Designing an antibody Fv against the divalent-cation tolerance protein CutA

The starting design is an antibody Fv that sits against a largely helical, acidic surface of CutA from the Parcubacteria group. A structure prediction model produced all the structures and binding outcomes described here, and none was measured.

Target sequence: MTILYLVAANESEADEIAASLLEQKLIACAKKFETKSIFRWQGEIKKASEVILLLETEDRLFDEIEKEIAKVHSHKTFVLASIPTDKVSRGVKEWLEEELKQP

Starting design: VH: EVQLVESGAEVKKPGSSVKVSCKASGGTLNDYYISWVRQAPGQGLEWMGGINVERGKTNYAQKFQGRVTITADRSTSTVYMELSGLRSEDTAVYYCARNLNPTLPGSPDLWGRGTLVTVSS VL: QSVLTQPPSASGTPGQRVTISCSGSSSDDWLTLNYWYQQLPGTAPKLLIYRDDQRPSGVPDRFSGSKSGTSASLAISGLRSEDEADYYCATLDLIKLTAVFGGGTKLTVL

Backbone model:
Amino acid sequence: MTILYLVAANESEADEIAASLLEQKLIACAKKFETKSIFRWQGEIKKASEVILLLETEDRLFDEIEKEIAKVHSHKTFVLASIPTDKVSRGVKEWLEEELKQP
Amino acid sequence: EVQLVESGAEVKKPGSSVKVSCKASGGTLNDYYISWVRQAPGQGLEWMGGINVERGKTNYAQKFQGRVTITADRSTSTVYMELSGLRSEDTAVYYCARNLNPTLPGSPDLWGRGTLVTVSS
Amino acid sequence: QSVLTQPPSASGTPGQRVTISCSGSSSDDWLTLNYWYQQLPGTAPKLLIYRDDQRPSGVPDRFSGSKSGTSASLAISGLRSEDEADYYCATLDLIKLTAVFGGGTKLTVL
Repeated sequence: MTILYLVAANESEADEIAASLLEQKLIACAKKFETKSIFRWQGEIKKASEVILLLETEDRLFDEIEKEIAKVHSHKTFVLASIPTDKVSRGVKEWLEEELKQP
Repeated sequence: EVQLVESGAEVKKPGSSVKVSCKASGGTLNDYYISWVRQAPGQGLEWMGGINVERGKTNYAQKFQGRVTITADRSTSTVYMELSGLRSEDTAVYYCARNLNPTLPGSPDLWGRGTLVTVSS
Repeated sequence: QSVLTQPPSASGTPGQRVTISCSGSSSDDWLTLNYWYQQLPGTAPKLLIYRDDQRPSGVPDRFSGSKSGTSASLAISGLRSEDEADYYCATLDLIKLTAVFGGGTKLTVL
């Protein structure tokens, strides 16, 4: 199992991205968290209200997920980061194998 | 400039079928979600369904399930909508539209001019 | 399935602000997206609002959308005679992957 960290601009965008990825069997689950961001951009410190998505999937799907997000994300550059896991609880591996797009 | 071009107006008898085509001028439909929306004279808009052309996956409104078939021919970049068992209440302008989101239903933003289908006895 | 209820008509005078309501019958306001369309007489519909409150390029900012629960609203400020048209709300259910239009509102500019 790999968890992908994604930042979306707002809740409606996050929901649309999650729905697109679920429909295509690229993720098994999306966890959604509202957040406030402080960040550097073009030499300045900026702030925004944003949404974090934690996407539960497999590493082999990363490139396809990035491509699909790029079709709908409001920003040309967006944060998508892979977080590998070591161990998962009983049944999770089987759930991912059943629900995700096959190799 | 991309424009959607539907097939011409048709007059049909009750109980028959109609097949309307939709092509892009100045582009392709192959990477997009294409919706079909109809409008009876003096009535509102009614979403019938659509197709993710790249994946060949269709979605249909429950009202039209079993009567509507939406298909695509990627080699000609053409989408088709076929409606069977025609009744007089199927007399409408039929629109194809390209969705803003190229993957999911909803949000048609580039519309064809529409084609009139008349069902008369 | 879901029915979107709009008032059948609305009216205003030039320069006024007009609001058109849209009441959903969806059992869940979560994972639904709202859209608004303008239809001028004899023309295809035009997208005014997507993702509840976003304007596509070329739509003036005097058109604004909002959503609260299962209800949505289109506001038109600085009303102009060319705004006389039919207005449709629509929703996308992101789980069922189906869309529905409201019955439409005929806006008259007096």

Residues are numbered sequentially along each chain, not by an antibody scheme. The Fv lies along the target helix running from Ser12 to Gln24. The light chain covers the Ser12 end, the heavy chain covers the Gln24 end, and both reach a second target helix carrying Glu68, Lys71 and Val72. Each mutant is made from the parent, the best design so far, and compared with it.

The first mutant combines heavy-chain K57Y/T103Y with light-chain L33Q. In the parent, heavy-chain Lys57 forms a salt bridge with target Glu23, heavy-chain Thr103 rests against target Gln24, and light-chain Leu33 lies on target Ser12 and Glu16. The mutant is predicted to bind far worse. The model cannot place it reliably, so its contacts are unknown. Losing a charge pair while disturbing the packing at both ends of the helix is a plausible cause.

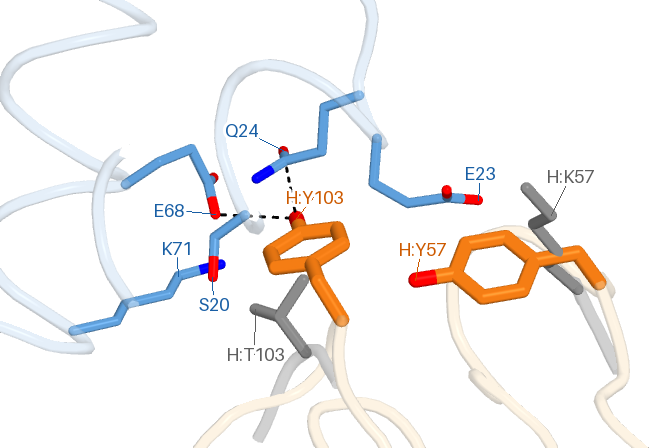
Heavy-chain T103Y and K57Y near target Glu23, Gln24 and Glu68, with old side chains gray, new ones orange and target residues blue. Only one of the repeated predictions is pictured each time, with dashes for its possible hydrogen bonds; only those that persist from model to model count as bonds in the text.

Next, heavy-chain T103G/P105K is paired with light-chain Q54V. Of the residues replaced, only heavy-chain Thr103 steadily touches the target, at Gln24. Predicted affinity is much lower, and no dependable pose emerges. Adding a glycine and removing a proline both free the backbone, which may cost CDR-H3 the shape it needs.

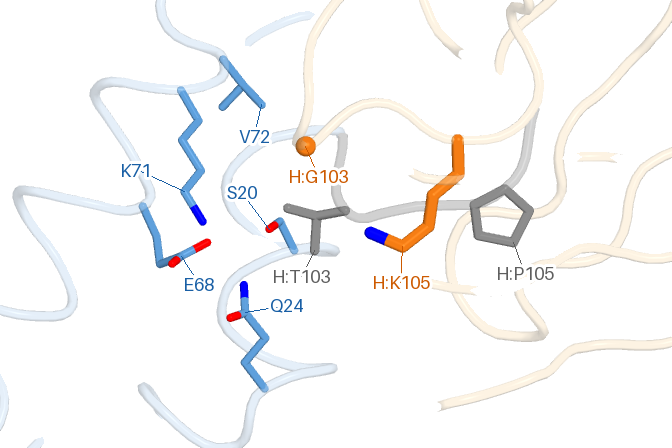
Heavy-chain T103G and P105K, laid onto the parent's pose, near target Ser20, Gln24 and Glu68.

Heavy-chain G56D/G106H and light-chain Q54E alter positions that have no lasting contact with the target. The combination is computed to be unfavorable. Light-chain Glu54 only grazes target Asn10, and the other new side chains stay clear, so the contacts do not explain the result. Extra negative charge near an acidic surface could contribute, as could the loss of loop glycines.

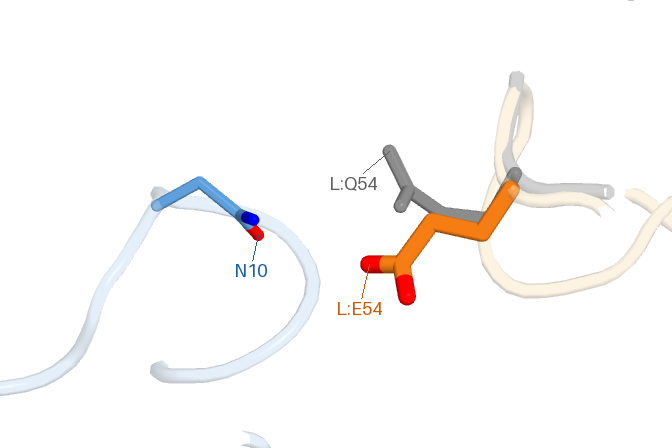
Light-chain Q54E beside target Asn10.

Light-chain L33F/R51N changes the leucine lying on target Ser12 and Glu16 along with a well-connected arginine. Light-chain Arg51 forms salt bridges with target Glu13 and Glu16 and donates a hydrogen bond to the backbone of target Val72. This mutant is predicted to bind much worse, and its placement is uncertain. Asparagine is short and neutral, so it is unlikely to span the two target helices as arginine does, and the phenylalanine may add crowding.

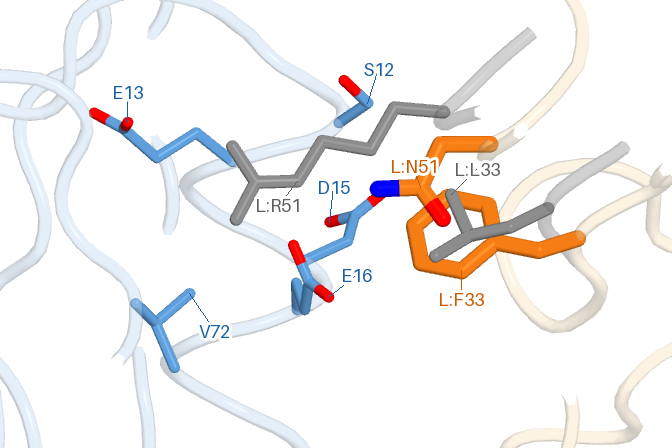
Light-chain R51N and L33F with target Ser12, Glu13, Glu16 and Val72.

Heavy-chain N101D/T103N comes with light-chain Y35L. Heavy-chain Asn101 hydrogen-bonds to target Glu16, light-chain Tyr35 brushes the same glutamate, and heavy-chain Thr103 contacts target Gln24. Predicted affinity is lower. Heavy-chain Asn103 finds hydrogen bonds to target Ser20 and Glu68, and light-chain Arg51 adds a backbone hydrogen bond with target Ser12, while light-chain Leu35 falls out of contact. Heavy-chain Asp101, however, puts a negative charge beside target Glu16. Trading a hydrogen bond for repulsion probably outweighs the gains.

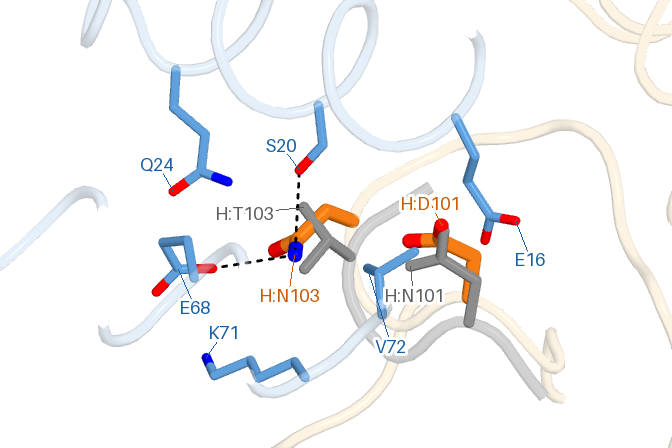
Heavy-chain T103N and N101D with target Glu16, Ser20, Gln24 and Glu68.

Another mutant joins heavy-chain P102I to light-chain Y35T/R51E. Heavy-chain Pro102 leans on target Lys71, light-chain Tyr35 skims target Glu16, and light-chain Arg51 pairs with target Glu13 and Glu16. The changes are computed to be highly unfavorable and leave no trustworthy pose. Charge reversal is the obvious suspect, since it would bring a carboxylate to a site already lined with them, although the other mutations may share the blame.

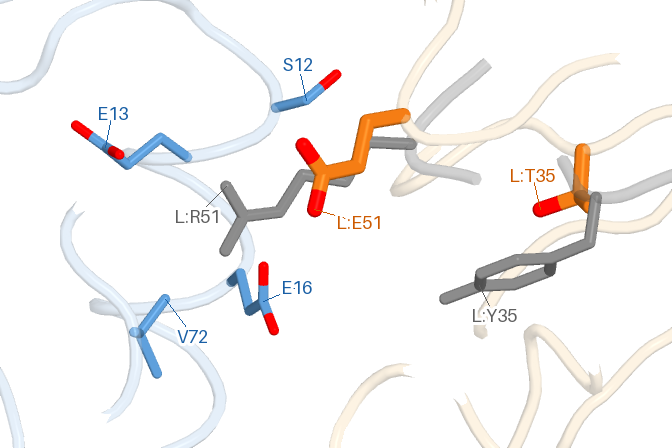
Light-chain R51E and Y35T near target Glu13, Glu16 and Val72.

Heavy-chain R55Q is tried with light-chain R51G/L94M. Heavy-chain Arg55 lies against target Gln24, light-chain Arg51 links the two target helices, and light-chain Leu94 covers target Asp15 and Ala19. The mutant is predicted to bind worse, and the model does not settle on a position for it. Removing both arginines probably weakens the attraction to this acidic face, and glycine has no side chain to replace the salt bridges.

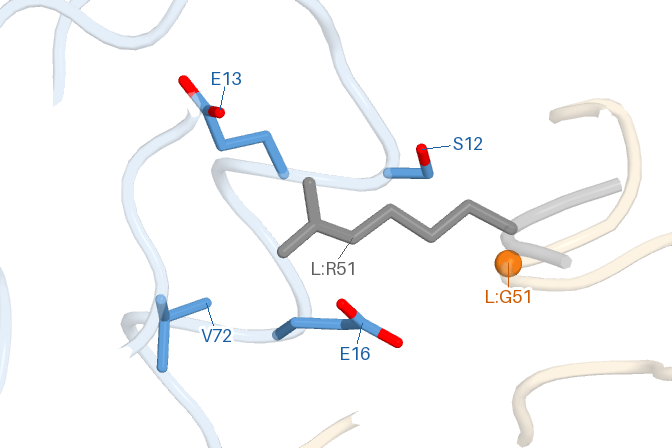
Light-chain R51G near target Glu13, Glu16 and Val72.

Heavy-chain N101H and light-chain L94Y/L97R put larger side chains along the main target helix. They replace the asparagine bonded to target Glu16, the leucine on target Asp15 and Ala19, and the leucine on target Glu23, respectively. Predicted affinity is far lower. With no reliable pose, crowding is only a guess, but offering an arginine near a glutamate is not enough to rescue this combination.

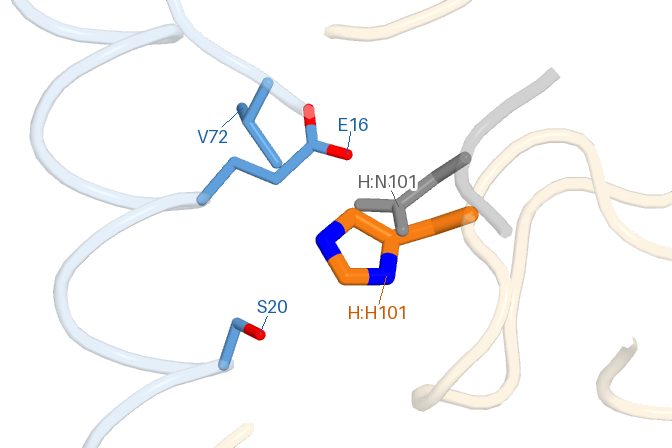
Heavy-chain N101H near target Glu16, Ser20 and Val72.

In heavy-chain K57R/N101Y/T103N, the original residues contact target Glu23, Glu16 and Gln24, respectively. This set is computed to be unfavorable. Heavy-chain Arg57 keeps the salt bridge, and heavy-chain Asn103 again bonds to target Ser20 and Glu68. Heavy-chain Tyr101 rests on target Val72 instead of bonding to Glu16, and heavy-chain Leu104 loses touch with target Glu23. The ring may displace the loop, and the new contacts apparently do not repay the lost ones.

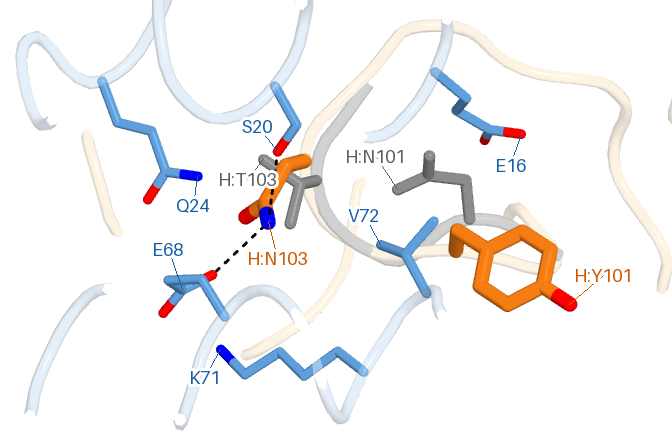
Heavy-chain T103N and N101Y with target Glu16, Ser20, Glu68 and Val72.

Heavy-chain R55G with light-chain R51N replaces the arginine on target Gln24 and the arginine paired with target Glu13 and Glu16. The model predicts that it binds worse. Heavy-chain Gly55 makes no steady contact, light-chain Asn51 manages only a hydrogen bond to target Glu16, and heavy-chain Thr103 gains one to target Ser20. Neutral hydrogen bonds seem a poor substitute for arginine's charge and reach.

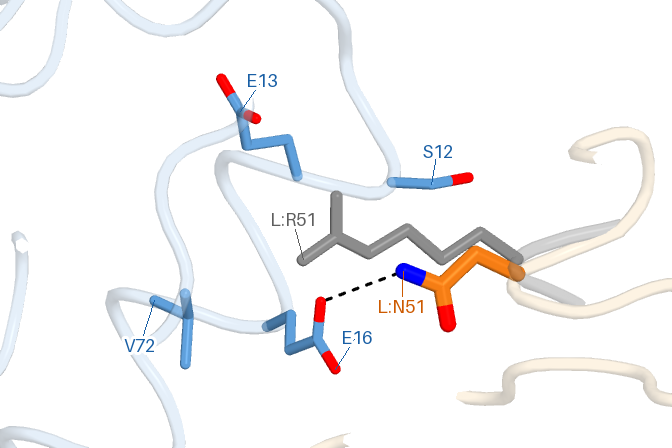
Light-chain R51N with target Glu13, Glu16 and Val72.

Heavy-chain E54L/T103R replaces a glutamate that forms a salt bridge with target Lys71 and the threonine resting on target Gln24. Predicted affinity is higher, and this mutant becomes the parent. Heavy-chain Arg103 lies against target Gln24, hydrogen-bonds to it and reaches target Glu68 for a salt bridge, though it also approaches the positive Lys71. Heavy-chain Leu54 has no steady partner.

The neighbors adjust too. Heavy-chain Arg55 bonds to the backbone of target Glu23, near the like-charged Lys25, and light-chain Arg51 settles against target Ser12. Heavy-chain Asn101 and Pro102 lose their packing on target Glu16 and Lys71, respectively. Arginine probably succeeds by offering a positive charge that tyrosine, glycine and asparagine could not, but removing an acid from the Fv may help as well.

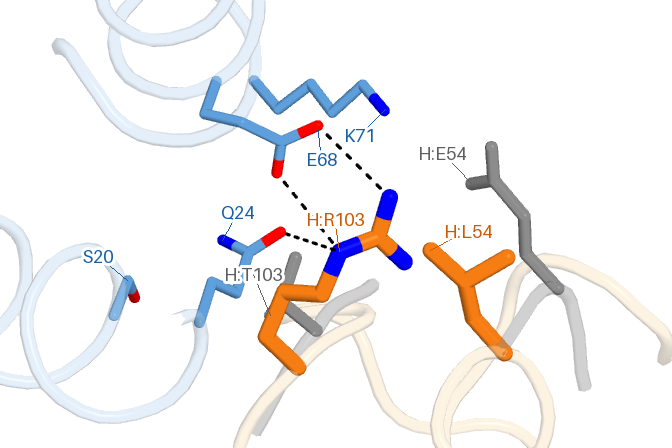
Heavy-chain T103R and E54L with target Gln24, Glu68 and Lys71.

On this new parent, heavy-chain L104I/P108F is combined with light-chain D29I. Heavy-chain Leu104 covers target Ala19, Ser20 and Glu23, while the other positions make no steady contact. The mutant is predicted to bind far worse. Heavy-chain Ile104 retains only the contact with target Glu23, and the other new side chains find no partner. Their effect may be indirect, through a change in loop shape.

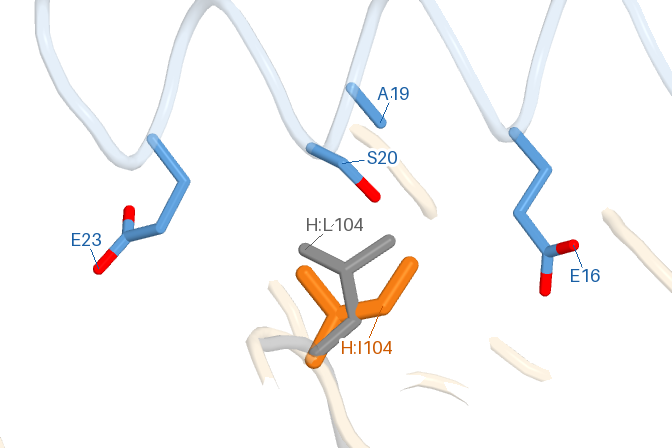
Heavy-chain L104I with target Ala19, Ser20 and Glu23.

Heavy-chain N101I/L104Y replaces the asparagine, which now hydrogen-bonds to target Glu16 and Ser20, and the leucine over target Ala19, Ser20 and Glu23. The pair is computed to be strongly unfavorable, with no well-defined pose. Isoleucine cannot make side-chain hydrogen bonds, and tyrosine may be too large to fit against the helix.

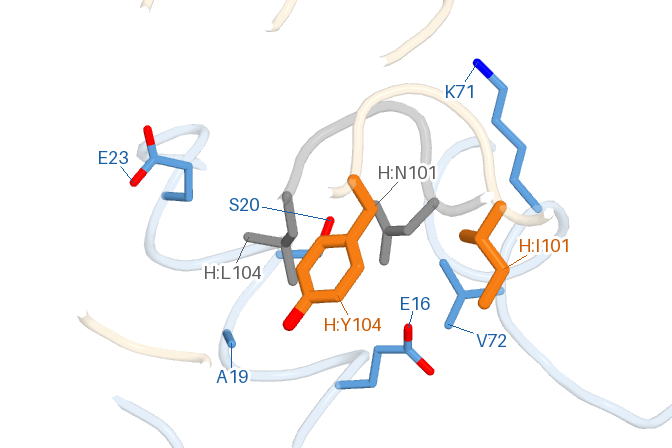
Heavy-chain L104Y and N101I near target Glu16, Ala19, Ser20 and Glu23.

Heavy-chain L104I/G106S is then tested with light-chain Y35F. Heavy-chain Leu104 sits on target Ala19, Ser20 and Glu23, and neither the glycine nor the tyrosine steadily touches the target in this parent. The mutant is predicted to bind better and is carried forward as the parent. Heavy-chain Ile104 contacts target Ala19 and Glu23, heavy-chain Ser106 adds a hydrogen bond to target Glu16, and light-chain Phe35 stays out of contact.

The small hydroxyl is a plausible source of the gain, since the histidine tried there earlier never engaged the target, but no mutant tests it alone. L104I has now appeared with opposite outcomes, which suggests that the accompanying mutations decide the result.

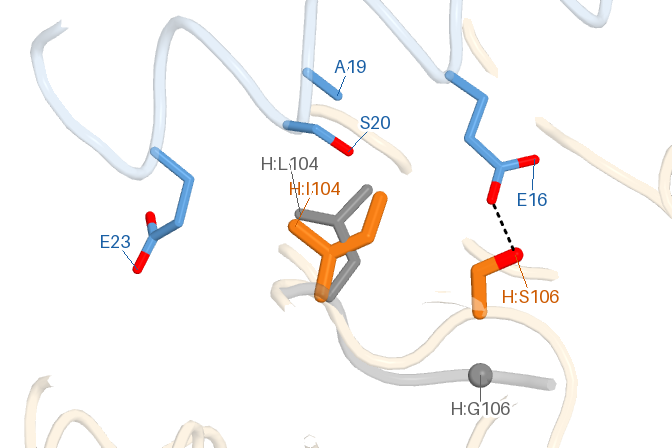
Heavy-chain L104I and G106S with target Glu16, Ala19 and Glu23.

Light-chain R51S/D52F changes adjacent CDR-L2 residues. The arginine holds target Glu13 and Glu16 and lies against Ser12 and Val72, while the aspartate hydrogen-bonds to target Ser12. Predicted affinity is much lower. Light-chain Ser51 keeps just a hydrogen bond to target Glu16, and light-chain Phe52 hardly reaches target Ser12. Heavy-chain Asn101 also lets go of target Ser20, and light-chain Leu31 of target Asp15, suggesting that this loop steadies the wider interface.

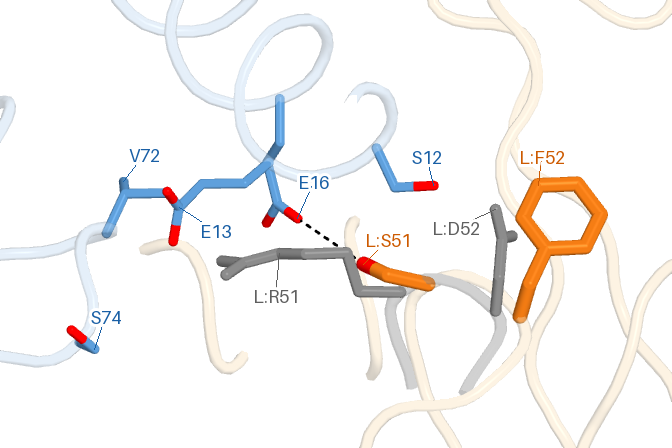
Light-chain R51S and D52F with target Ser12, Glu13, Glu16 and Val72.

Light-chain L33D/L97F replaces the leucine on target Ser12 and Glu16 and the leucine on target Glu23. It is predicted to bind much worse. Light-chain Phe97 spreads over target Ala19 and Glu23, and both heavy-chain Ile104 and light-chain Arg51 gain packing on target Glu16. Yet light-chain Asp33 presses a negative charge against that same glutamate. As with heavy-chain N101D, repulsion there probably overwhelms the added contacts.

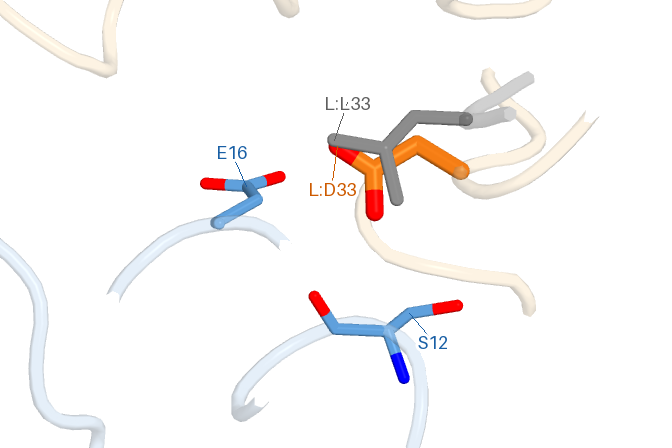
Light-chain L33D with target Ser12 and Glu16.

The best design overall carries heavy-chain E54L/T103R/L104I/G106S and light-chain Y35F. It is predicted to bind far better than the starting design, with moderate confidence in the modelled interface.

Final design: VH: EVQLVESGAEVKKPGSSVKVSCKASGGTLNDYYISWVRQAPGQGLEWMGGINVLRGKTNYAQKFQGRVTITADRSTSTVYMELSGLRSEDTAVYYCARNLNPRIPSSPDLWGRGTLVTVSS VL: QSVLTQPPSASGTPGQRVTISCSGSSSDDWLTLNFWYQQLPGTAPKLLIYRDDQRPSGVPDRFSGSKSGTSASLAISGLRSEDEADYYCATLDLIKLTAVFGGGTKLTVL

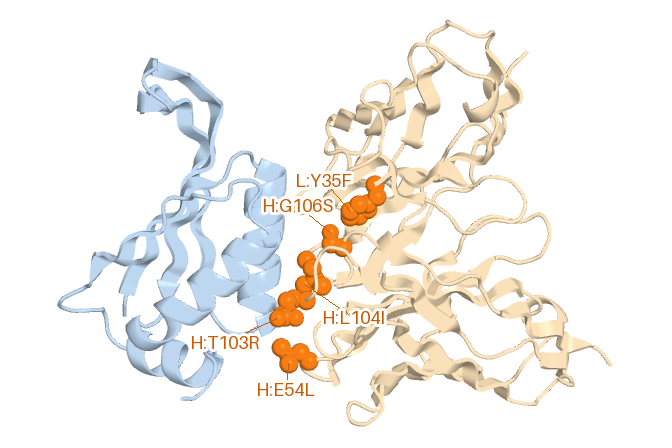
The final complex, with the target pale blue, the Fv pale orange and side chains that differ from the start as orange spheres.

Against this target, the predictions favor long, positive side chains facing the glutamates: light-chain Arg51 for target Glu13 and Glu16, heavy-chain Arg55 and Lys57 for target Glu23, and heavy-chain Arg103 for target Glu68 and the nearby Gln24. They favor small, neutral hydrogen-bond donors around target Glu16, supplied by heavy-chain Asn101 and Ser106, with light-chain Asp52 bonding to target Ser12. Medium-sized aliphatic side chains suit the helix face, as at heavy-chain position 104 and light-chain positions 31, 33, 94 and 97.

The predictions disfavor acids beside target Glu16, any tested replacement of light-chain Arg51 or heavy-chain Asn101, and bulky rings in place of the leucines on the helix. Every mutant carried several mutations, so these preferences are inferred from combinations. Across them, keeping charges complementary appears to matter more than simply adding contacts.